# Antibody Fv designs against a HicB-like antitoxin

The target is the HicB-like antitoxin of toxin-antitoxin system domain-containing protein.

Target sequence: MKFAPKGKGSGVKSHIFKVVIEEDRFEDGRKAYHASCPALWGCHTWGHTAEEALANIQEAVELYVEDLRAAGEPIPVDPDRGAVEWPSPSVAINV

Starting heavy and light chains, each numbered sequentially: VH: QVQLQQPGTDLVKPGASVKLSCKASGYGFTRRHIHWVKQRPGQGLEWIGNILPASGITNQNEKFKNKATLTVDKSSSTAYMHLSSLTSEDSAVYYCAIIKAGLLYWGQGTTLTVSS VL: DIVMTQSQKFMSTSVGDRVSVTCKASQNIGNSVAWYQQKPGQSPKALIYSASSRLSGVPDRFTGSGSGTDFTLTISDVQSEDLTEYFCEQWSGPPITFGGGTKLEIK

The predicted pose of the binder on its target:
């Protein structure tokens, strides 16, 4: 874990959201991947590959959070649904 | 302010096709799914499908795959639903909708009447 | 497809009463339920999302509860403008499906 730079990073928080990616089928029988964020109502997207679905759900979550902040609404923190807050900046990797 | 503008009514003959429009404003059009919902009296609400304008990816209810085709025109921020081979069963109010900040924004709905 | 069942199509109530509209899901959907109000000739208006989260501008007499398969919209101190129709909706996964609706009527 790396600390934020002095002065500017001390007020920055990280919000981490669990996402779920599941296999699905398009109407033509091709594989599809459905992605969702359980802590964010209505946050669903799709991709042709699991990698595309993951990228799309990341963008959807970012947009959702932008909307909440612009509206002055709290960002959900719900550990049971996989939404947690860290008191500092963080980096996540998928392996 | 999010707005989804739909024509109030459309009258068409059986066997024809129609292209319903939903003009969006007040948000970033390309990054949000646009949903379409059908409502007939006594039949409740049925989800037709959605489209993500940035990619053109659509997801549709199996029931509507041979009835409805979803498209967008990004330059005019307008979503379209093409309904083919119209019958009286297609007479309904059709809504477009988006989700923003956990809030559903509905268009006013287009009342489609299919009559001879 | 996940079926959402509102077992009562009509419910009679009076102004000032407490009434509960129920919705059952055909499988566990966590809290992935929204509740809508629809007045005649109008588009649906969202009241509750995530089973219990009230939307801004919705009076606090509207409360949502439940998780898993059993969900309830409760209206305390019913007002005359509340005598209209209510739907549940699930979006745990596609397709989105709706309950058949429950209409509140004057007793």

All structures and binding effects described here are computed predictions, not measurements.

## Design 1: heavy-chain Arg32Lys

Q: If heavy-chain Arg32Lys were the only difference from the starting design, would predicted binding remain the same?

A: No, it would decrease. Arg32, in CDR-H1, forms a salt bridge with Asp67 on a target helix. Lysine keeps the charge, but the variant cannot be placed reliably on the target. Arginine's longer reach and broad guanidinium group may matter.

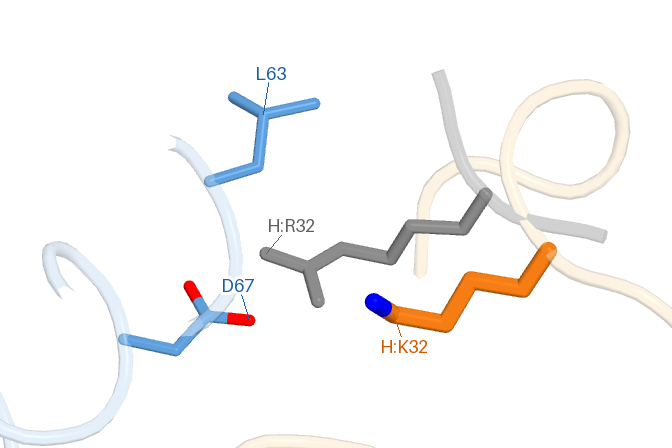
Heavy-chain Arg32Lys near target Leu63 and Asp67, with the old side chain gray, the new one orange and target residues blue. Throughout, dashed lines are the polar contacts of just the one model drawn; some don't hold up in repeat predictions, and the text doesn't count them.

## Design 2: heavy-chain Ala54Lys and Asn59Tyr

Q: Are heavy-chain Ala54Lys and Asn59Tyr together a predicted gain or loss for binding?

A: Seemingly a large gain. In CDR-H2, Ala54 has no lasting contact, whereas Lys54 forms a salt bridge with target Glu59. Asn59 rests against target Trp46; Tyr59 keeps that contact and also hydrogen-bonds to target Asp24. Both longer side chains reach acidic partners, so either could contribute. This becomes the best design so far.

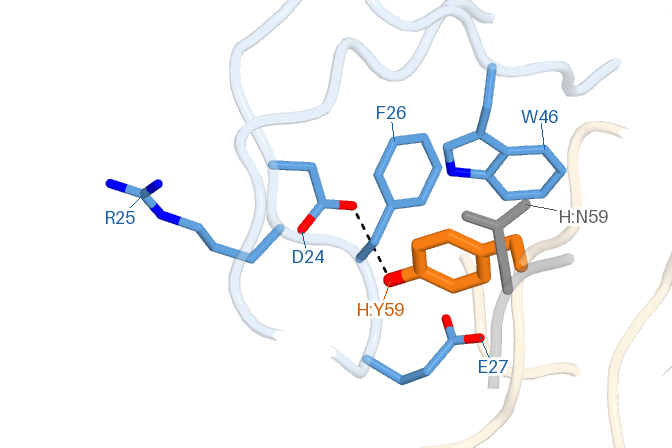
Heavy-chain Asn59Tyr with target Asp24, Phe26 and Trp46.

## Design 3: heavy-chain Thr58Ile

Q: Which prediction fits heavy-chain Thr58Ile: stronger binder, weaker binder or no change?

A: Essentially no change. Thr58, in CDR-H2, only grazes target Phe26 and Glu27, and isoleucine only grazes Phe26. A more hydrophobic side chain probably has little to bury here. The substitution is not kept.

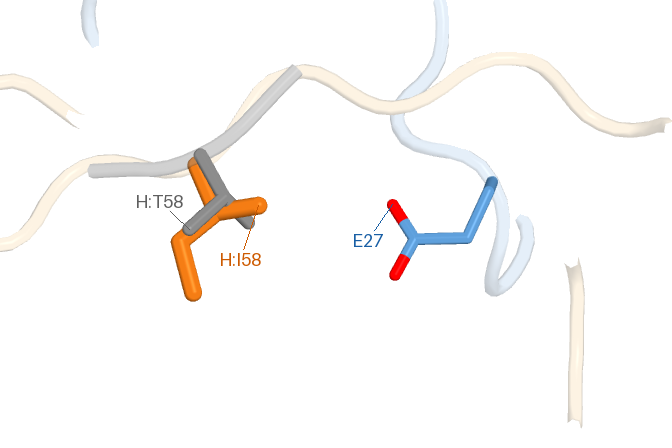
Heavy-chain Thr58Ile near target Glu27.

## Design 4: heavy-chain Arg31Glu and light-chain Ser32Asn

Q: Is predicted binding gained or reduced with heavy-chain Arg31Glu and light-chain Ser32Asn?

A: Reduced. Heavy-chain Arg31 lies against target Leu63 and forms a salt bridge with Glu66. Glutamate loses the bridge and brings negative charge to an acidic helix. In CDR-L1, Ser32 contacts target Trp41 and makes a backbone hydrogen bond to it, while asparagine only brushes it. Either loss could be responsible, and Design 2 stays ahead.

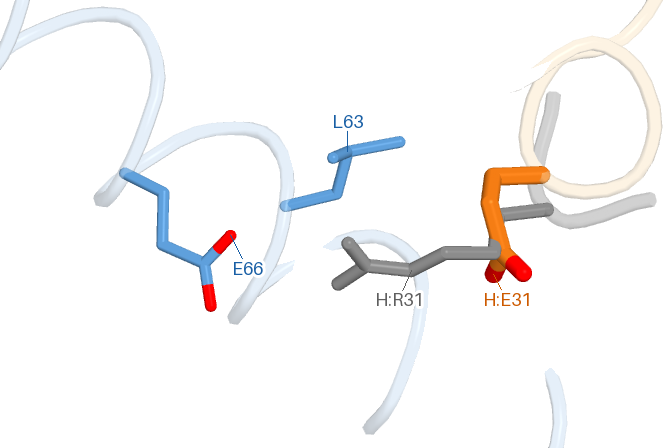
Heavy-chain Arg31Glu with target Leu63 and Glu66.

## Design 5: heavy-chain His33Leu, light-chain Ala34Leu and Trp91Ile

Q: If heavy-chain His33Leu and light-chain Ala34Leu and Trp91Ile were the only differences from the best design so far, would predicted binding hold steady?

A: No, it would fall sharply. Heavy-chain His33 hydrogen-bonds to target Thr45; leucine cannot, and contacts Trp46 instead. Light-chain Trp91, in CDR-L3, spreads across target Trp41, Gly42 and His44. Isoleucine keeps the Trp41 contact and a backbone hydrogen bond to His44 but covers less. Light-chain Leu34 meets Trp41 as alanine does. The lost Thr45 bond and lost ring are both plausible causes.

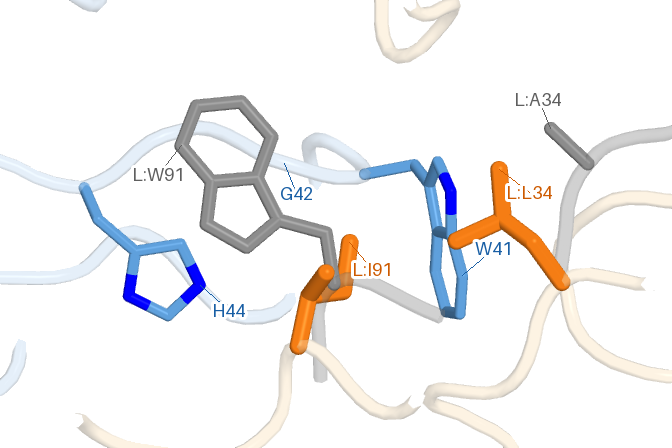
Light-chain Trp91Ile and Ala34Leu with target Trp41, Gly42 and His44.

## Design 6: light-chain Pro95Val

Q: In your view, is light-chain Pro95Val a gain or a loss for predicted binding?

A: Seemingly a gain. Neither residue at this CDR-L3 position touches the target consistently, although heavy-chain Asn50 now meets target Trp46. The contacts do not really explain the result; removing proline's constraint may let the loop settle differently. Val95 joins Lys54 and Tyr59 in the best design so far.

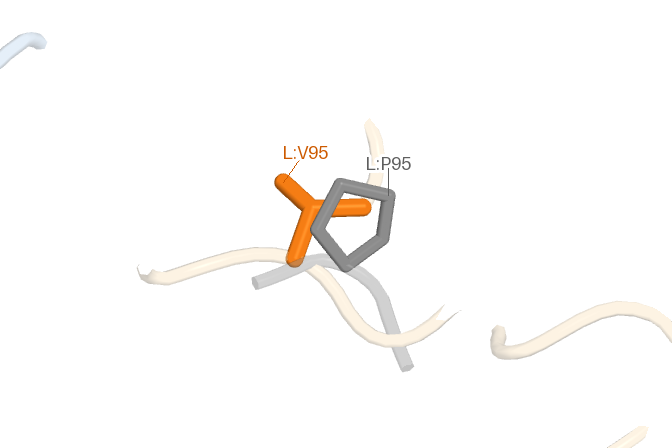
Light-chain Pro95Val, with no target residue close enough to be drawn.

## Design 7: heavy-chain Tyr59Asn

Q: Sort heavy-chain Tyr59Asn by predicted binding: stronger, weaker or unchanged.

A: Much weaker. Tyr59 spans target Asp24, Phe26 and Trp46 and hydrogen-bonds to Asp24. Asparagine reaches only Trp46, and a new hydrogen bond there does not compensate. This isolated reversal suggests that tyrosine contributes to Design 2's gain, perhaps by covering more of the target's strands.

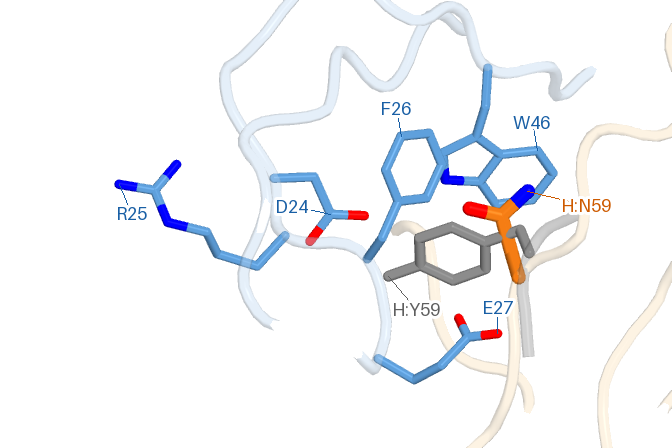
Heavy-chain Tyr59Asn with target Asp24, Phe26 and Trp46.

## Design 8: heavy-chain Arg32Phe

Q: Does heavy-chain Arg32Phe raise or reduce predicted binding?

A: It reduces it greatly. Phenylalanine keeps arginine's contact with target Leu63 but cannot form the salt bridge to Asp67. Heavy-chain Ala101 also loses its backbone hydrogen bond to Asp67. Heavy-chain Lys100 pairs with that aspartate instead, apparently a poor replacement.

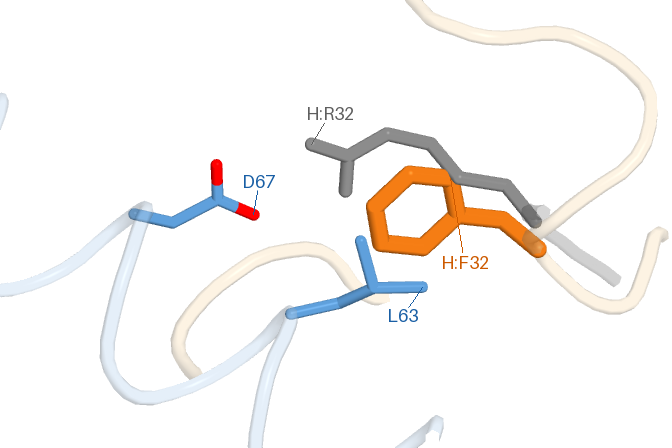
Heavy-chain Arg32Phe with target Leu63 and Asp67.

## Design 9: heavy-chain Arg32Glu

Q: With heavy-chain Arg32Glu as the only difference from the best design so far, would modelled binding stay the same?

A: No, it would decrease. Glutamate replaces the salt bridge with a like charge beside target Asp67. Heavy-chain Ala101 again loses its bond to Asp67, and heavy-chain Arg31 switches from target Glu66 to Glu59. The drop is smaller than with phenylalanine, so losing arginine probably matters more than repulsion.

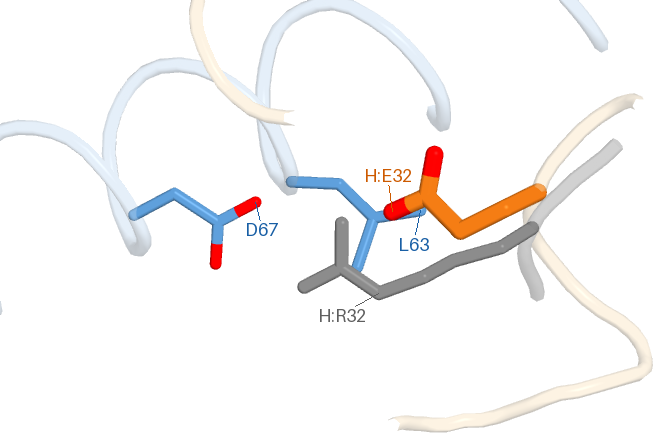
Heavy-chain Arg32Glu with target Leu63 and Asp67.

## Design 10: heavy-chain Arg32Ile and light-chain Trp91Leu

Q: Would you call heavy-chain Arg32Ile with light-chain Trp91Leu a predicted gain or loss?

A: Seemingly a large loss. Ile32 gives up target Leu63 and Asp67 and finds no stable partner, while heavy-chain Arg31 loses target Glu66. Leu91 keeps target Trp41, Gly42 and the backbone bond to His44, but lacks tryptophan's packing against that histidine. Both sites lose contacts, and their effects cannot be separated.

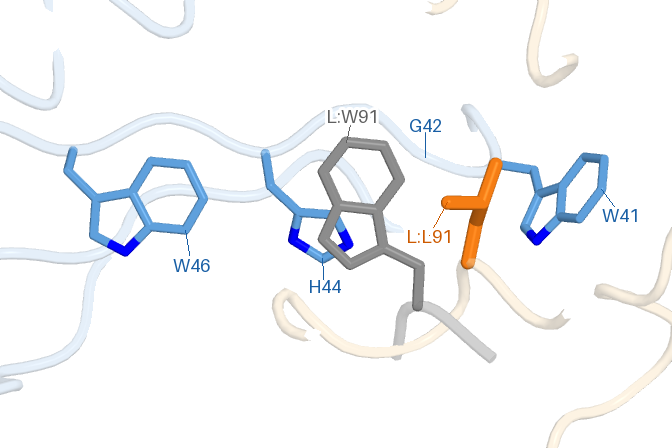
Light-chain Trp91Leu with target Trp41, Gly42 and His44.

## Design 11: heavy-chain Arg31Gln, light-chain Trp91Phe and Gly93Val

Q: Where does heavy-chain Arg31Gln with light-chain Trp91Phe and Gly93Val belong: predicted stronger, weaker or unchanged?

A: Much weaker. Neutral Gln31 loses the salt bridge to target Glu66 and only skims Leu63. Phe91 preserves tryptophan's contacts with target Trp41, Gly42 and His44, and position 93 stays marginal with either residue. Heavy-chain His33 also loses its hydrogen bond to target Thr45. The missing polar interactions are plausible causes, though no substitution is isolated.

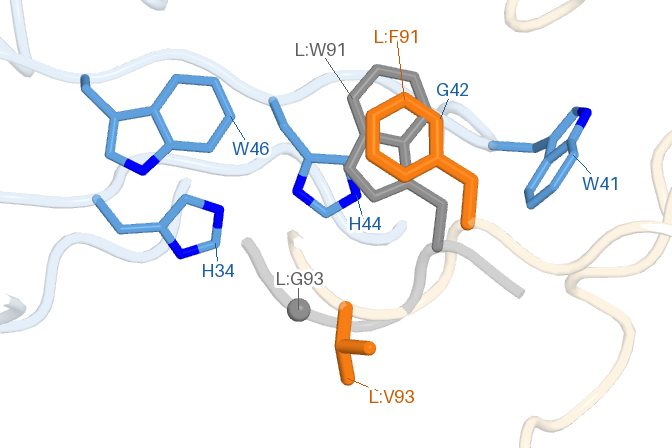
Light-chain Trp91Phe and Gly93Val with target His34, Trp41, Gly42 and His44.

## Design 12: heavy-chain Ser55Lys, light-chain Ser32His and Pro94Tyr

Q: Is computed binding gained or reduced with heavy-chain Ser55Lys and light-chain Ser32His and Pro94Tyr?

A: Greatly reduced. Lys55, like serine, only brushes target Glu52, and forms no salt bridge. His32 sits more firmly against target Trp41. Pro94 lies against target His34 and Trp46; tyrosine keeps His34, trades Trp46 for Asp24 and hydrogen-bonds to Glu22. These contacts do not account for so large a drop, although proline may help by filling space beside Trp46 or shaping CDR-L3.

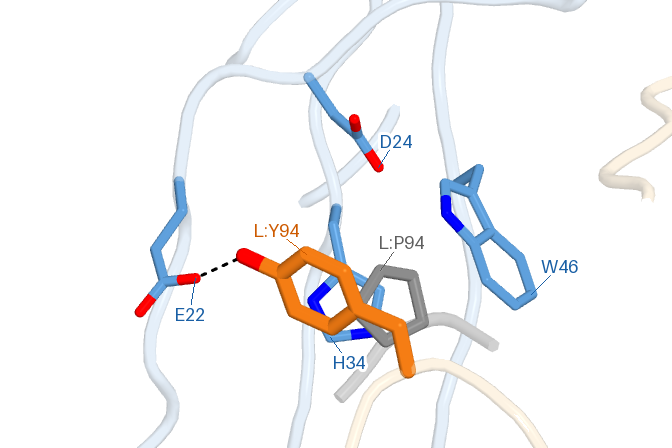
Light-chain Pro94Tyr with target Glu22, Asp24, His34 and Trp46.

## Design 13: heavy-chain Thr58Ile and Tyr59Asn

Q: If only heavy-chain Thr58Ile and Tyr59Asn were applied to the best design so far, would predicted binding remain the same?

A: No, it would decrease steeply. Position 58 stays peripheral, while Asn59 keeps target Trp46 but loses Asp24 and Phe26. Designs 3 and 7 test these substitutions separately and point to the loss of tyrosine as the likely cause.

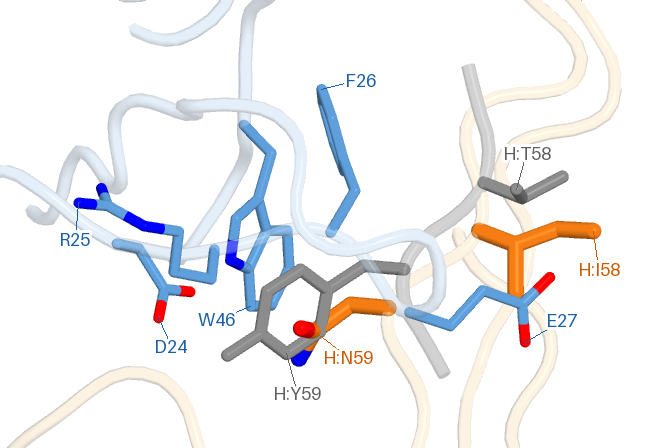
Heavy-chain Tyr59Asn and Thr58Ile with target Asp24, Phe26, Glu27 and Trp46.

## Design 14: heavy-chain Tyr59Phe and light-chain Ala34Pro

Q: Is heavy-chain Tyr59Phe with light-chain Ala34Pro a gain or a loss for modelled binding?

A: Seemingly neither; a wash. Phe59 keeps target Trp46 but loses Phe26 and Asp24, including the hydrogen bond. Pro34 contacts target Trp41 as alanine does. Unless proline offsets a loss, tyrosine's hydroxyl looks dispensable. Bulk over Trp46 may be what separates phenylalanine from asparagine, since their contact partners do not. Design 6 remains the best design so far.

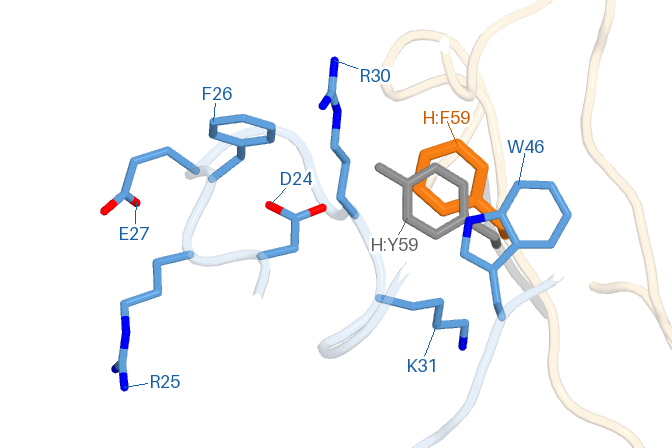
Heavy-chain Tyr59Phe with target Asp24, Phe26 and Trp46.

## Design 15: heavy-chain Arg32Val and light-chain Glu89Ile

Q: Sort heavy-chain Arg32Val with light-chain Glu89Ile into a predicted bin: stronger binder, weaker binder or no change.

A: Weaker binder. Short, uncharged Val32 loses target Asp67 and scarcely reaches Leu63. As in Design 9, heavy-chain Arg31 shifts to target Glu59 and heavy-chain Ala101 loses its bond to Asp67. In CDR-L3, Ile89 has less contact with target Trp41 than glutamate does. Losing arginine is a likely cause, but Ile89 may contribute.

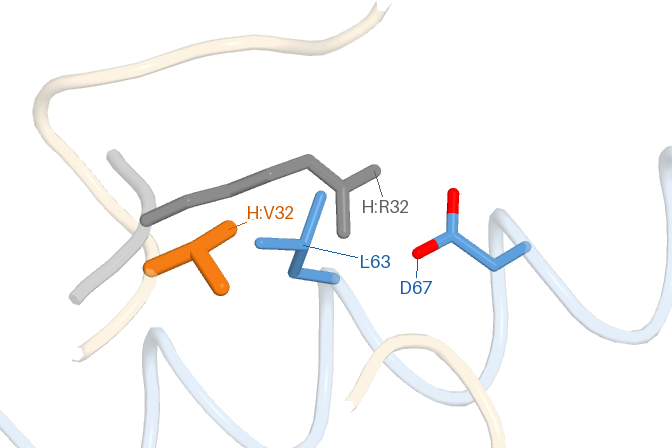
Heavy-chain Arg32Val with target Leu63 and Asp67.

## Design 16: heavy-chain Arg32Gly and Gly102Ser

Q: Is predicted binding gained or reduced with heavy-chain Arg32Gly and Gly102Ser?

A: Reduced, by a lot. Glycine removes the side chain that engages target Leu63 and Asp67. Serine adds one in CDR-H3, where Gly102 sits lightly against target Trp41, Gly42 and Tyr64. The variant has no dependable modelled position on the target, so its contacts are unknown. Losing arginine could suffice, and crowding by serine is only a possibility.

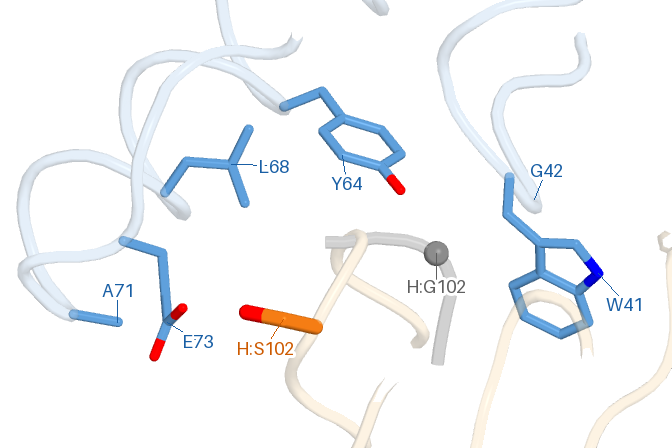
Heavy-chain Gly102Ser, laid onto the earlier design's pose, near target Trp41, Gly42 and Tyr64.

## Design 17: heavy-chain Thr58Ile, Tyr59Arg and Ile99Thr

Q: If heavy-chain Thr58Ile, Tyr59Arg and Ile99Thr were the only differences from the best design so far, would predicted binding remain the same?

A: No, it would increase. Arg59 gives up target Phe26 but still lies against Trp46 and Asp24, turning the hydrogen bond with Asp24 into a salt bridge. Light-chain Pro94 also reaches Asp24. Positions 58 and 99 have only glancing contacts before and after. Arginine's combination of bulk and charge is the likeliest explanation, though it is not tested alone. All three substitutions are kept.

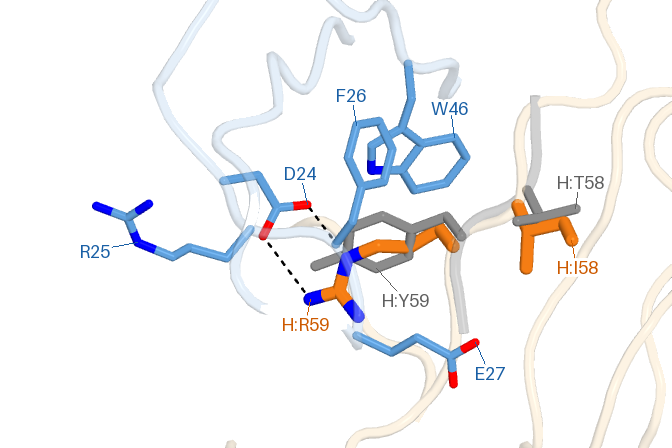
Heavy-chain Tyr59Arg and Thr58Ile with target Asp24, Phe26 and Trp46.

## The final design

Design 17 is the best overall, with a confidently modelled interface and far stronger predicted binding than the start. It carries heavy-chain Ala54Lys, Thr58Ile, Asn59Arg and Ile99Thr, and light-chain Pro95Val.

Final sequences: VH: QVQLQQPGTDLVKPGASVKLSCKASGYGFTRRHIHWVKQRPGQGLEWIGNILPKSGIIRQNEKFKNKATLTVDKSSSTAYMHLSSLTSEDSAVYYCAITKAGLLYWGQGTTLTVSS VL: DIVMTQSQKFMSTSVGDRVSVTCKASQNIGNSVAWYQQKPGQSPKALIYSASSRLSGVPDRFTGSGSGTDFTLTISDVQSEDLTEYFCEQWSGPVITFGGGTKLEIK

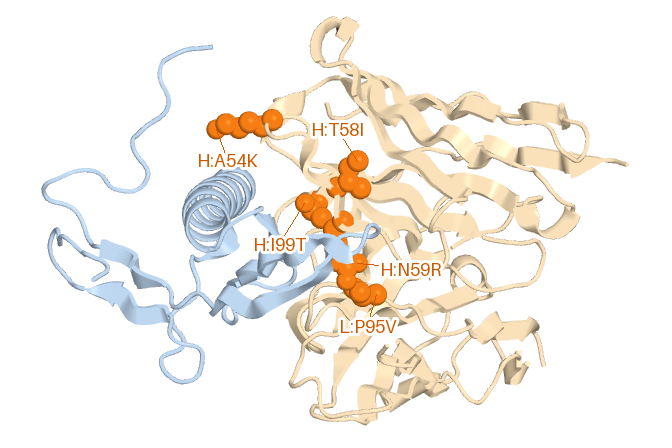
The final complex, with the target pale blue, the binder pale orange and side chains that differ from the start as orange spheres.

## What this target wants from a binder

The predictions favor positive side chains along the target's acidic helix: heavy-chain Arg32 at Asp67, Arg31 at Glu66 and Lys54 at Glu59. The evidence is strongest for Arg32, where every design with a replacement, even lysine, fares worse.

On the target's strands, they favor a large residue at heavy-chain 59 over Trp46. Tyrosine and apparently phenylalanine serve, and the best design uses arginine, which also pairs with Asp24. Heavy-chain His33 supplies a hydrogen bond to target Thr45.

Around target Trp41, Gly42 and His44, they favor keeping the broad ring of light-chain Trp91, with Pro94 beside target His34 and Trp46, although both are only changed alongside other residues. Light-chain 95 does better as valine than proline, for unclear reasons.

The predictions argue against neutral or acidic replacements for the CDR-H1 arginines and against asparagine at heavy-chain 59. They also give little reason to expect gains from added hydrophobicity at a marginal contact such as heavy-chain 58.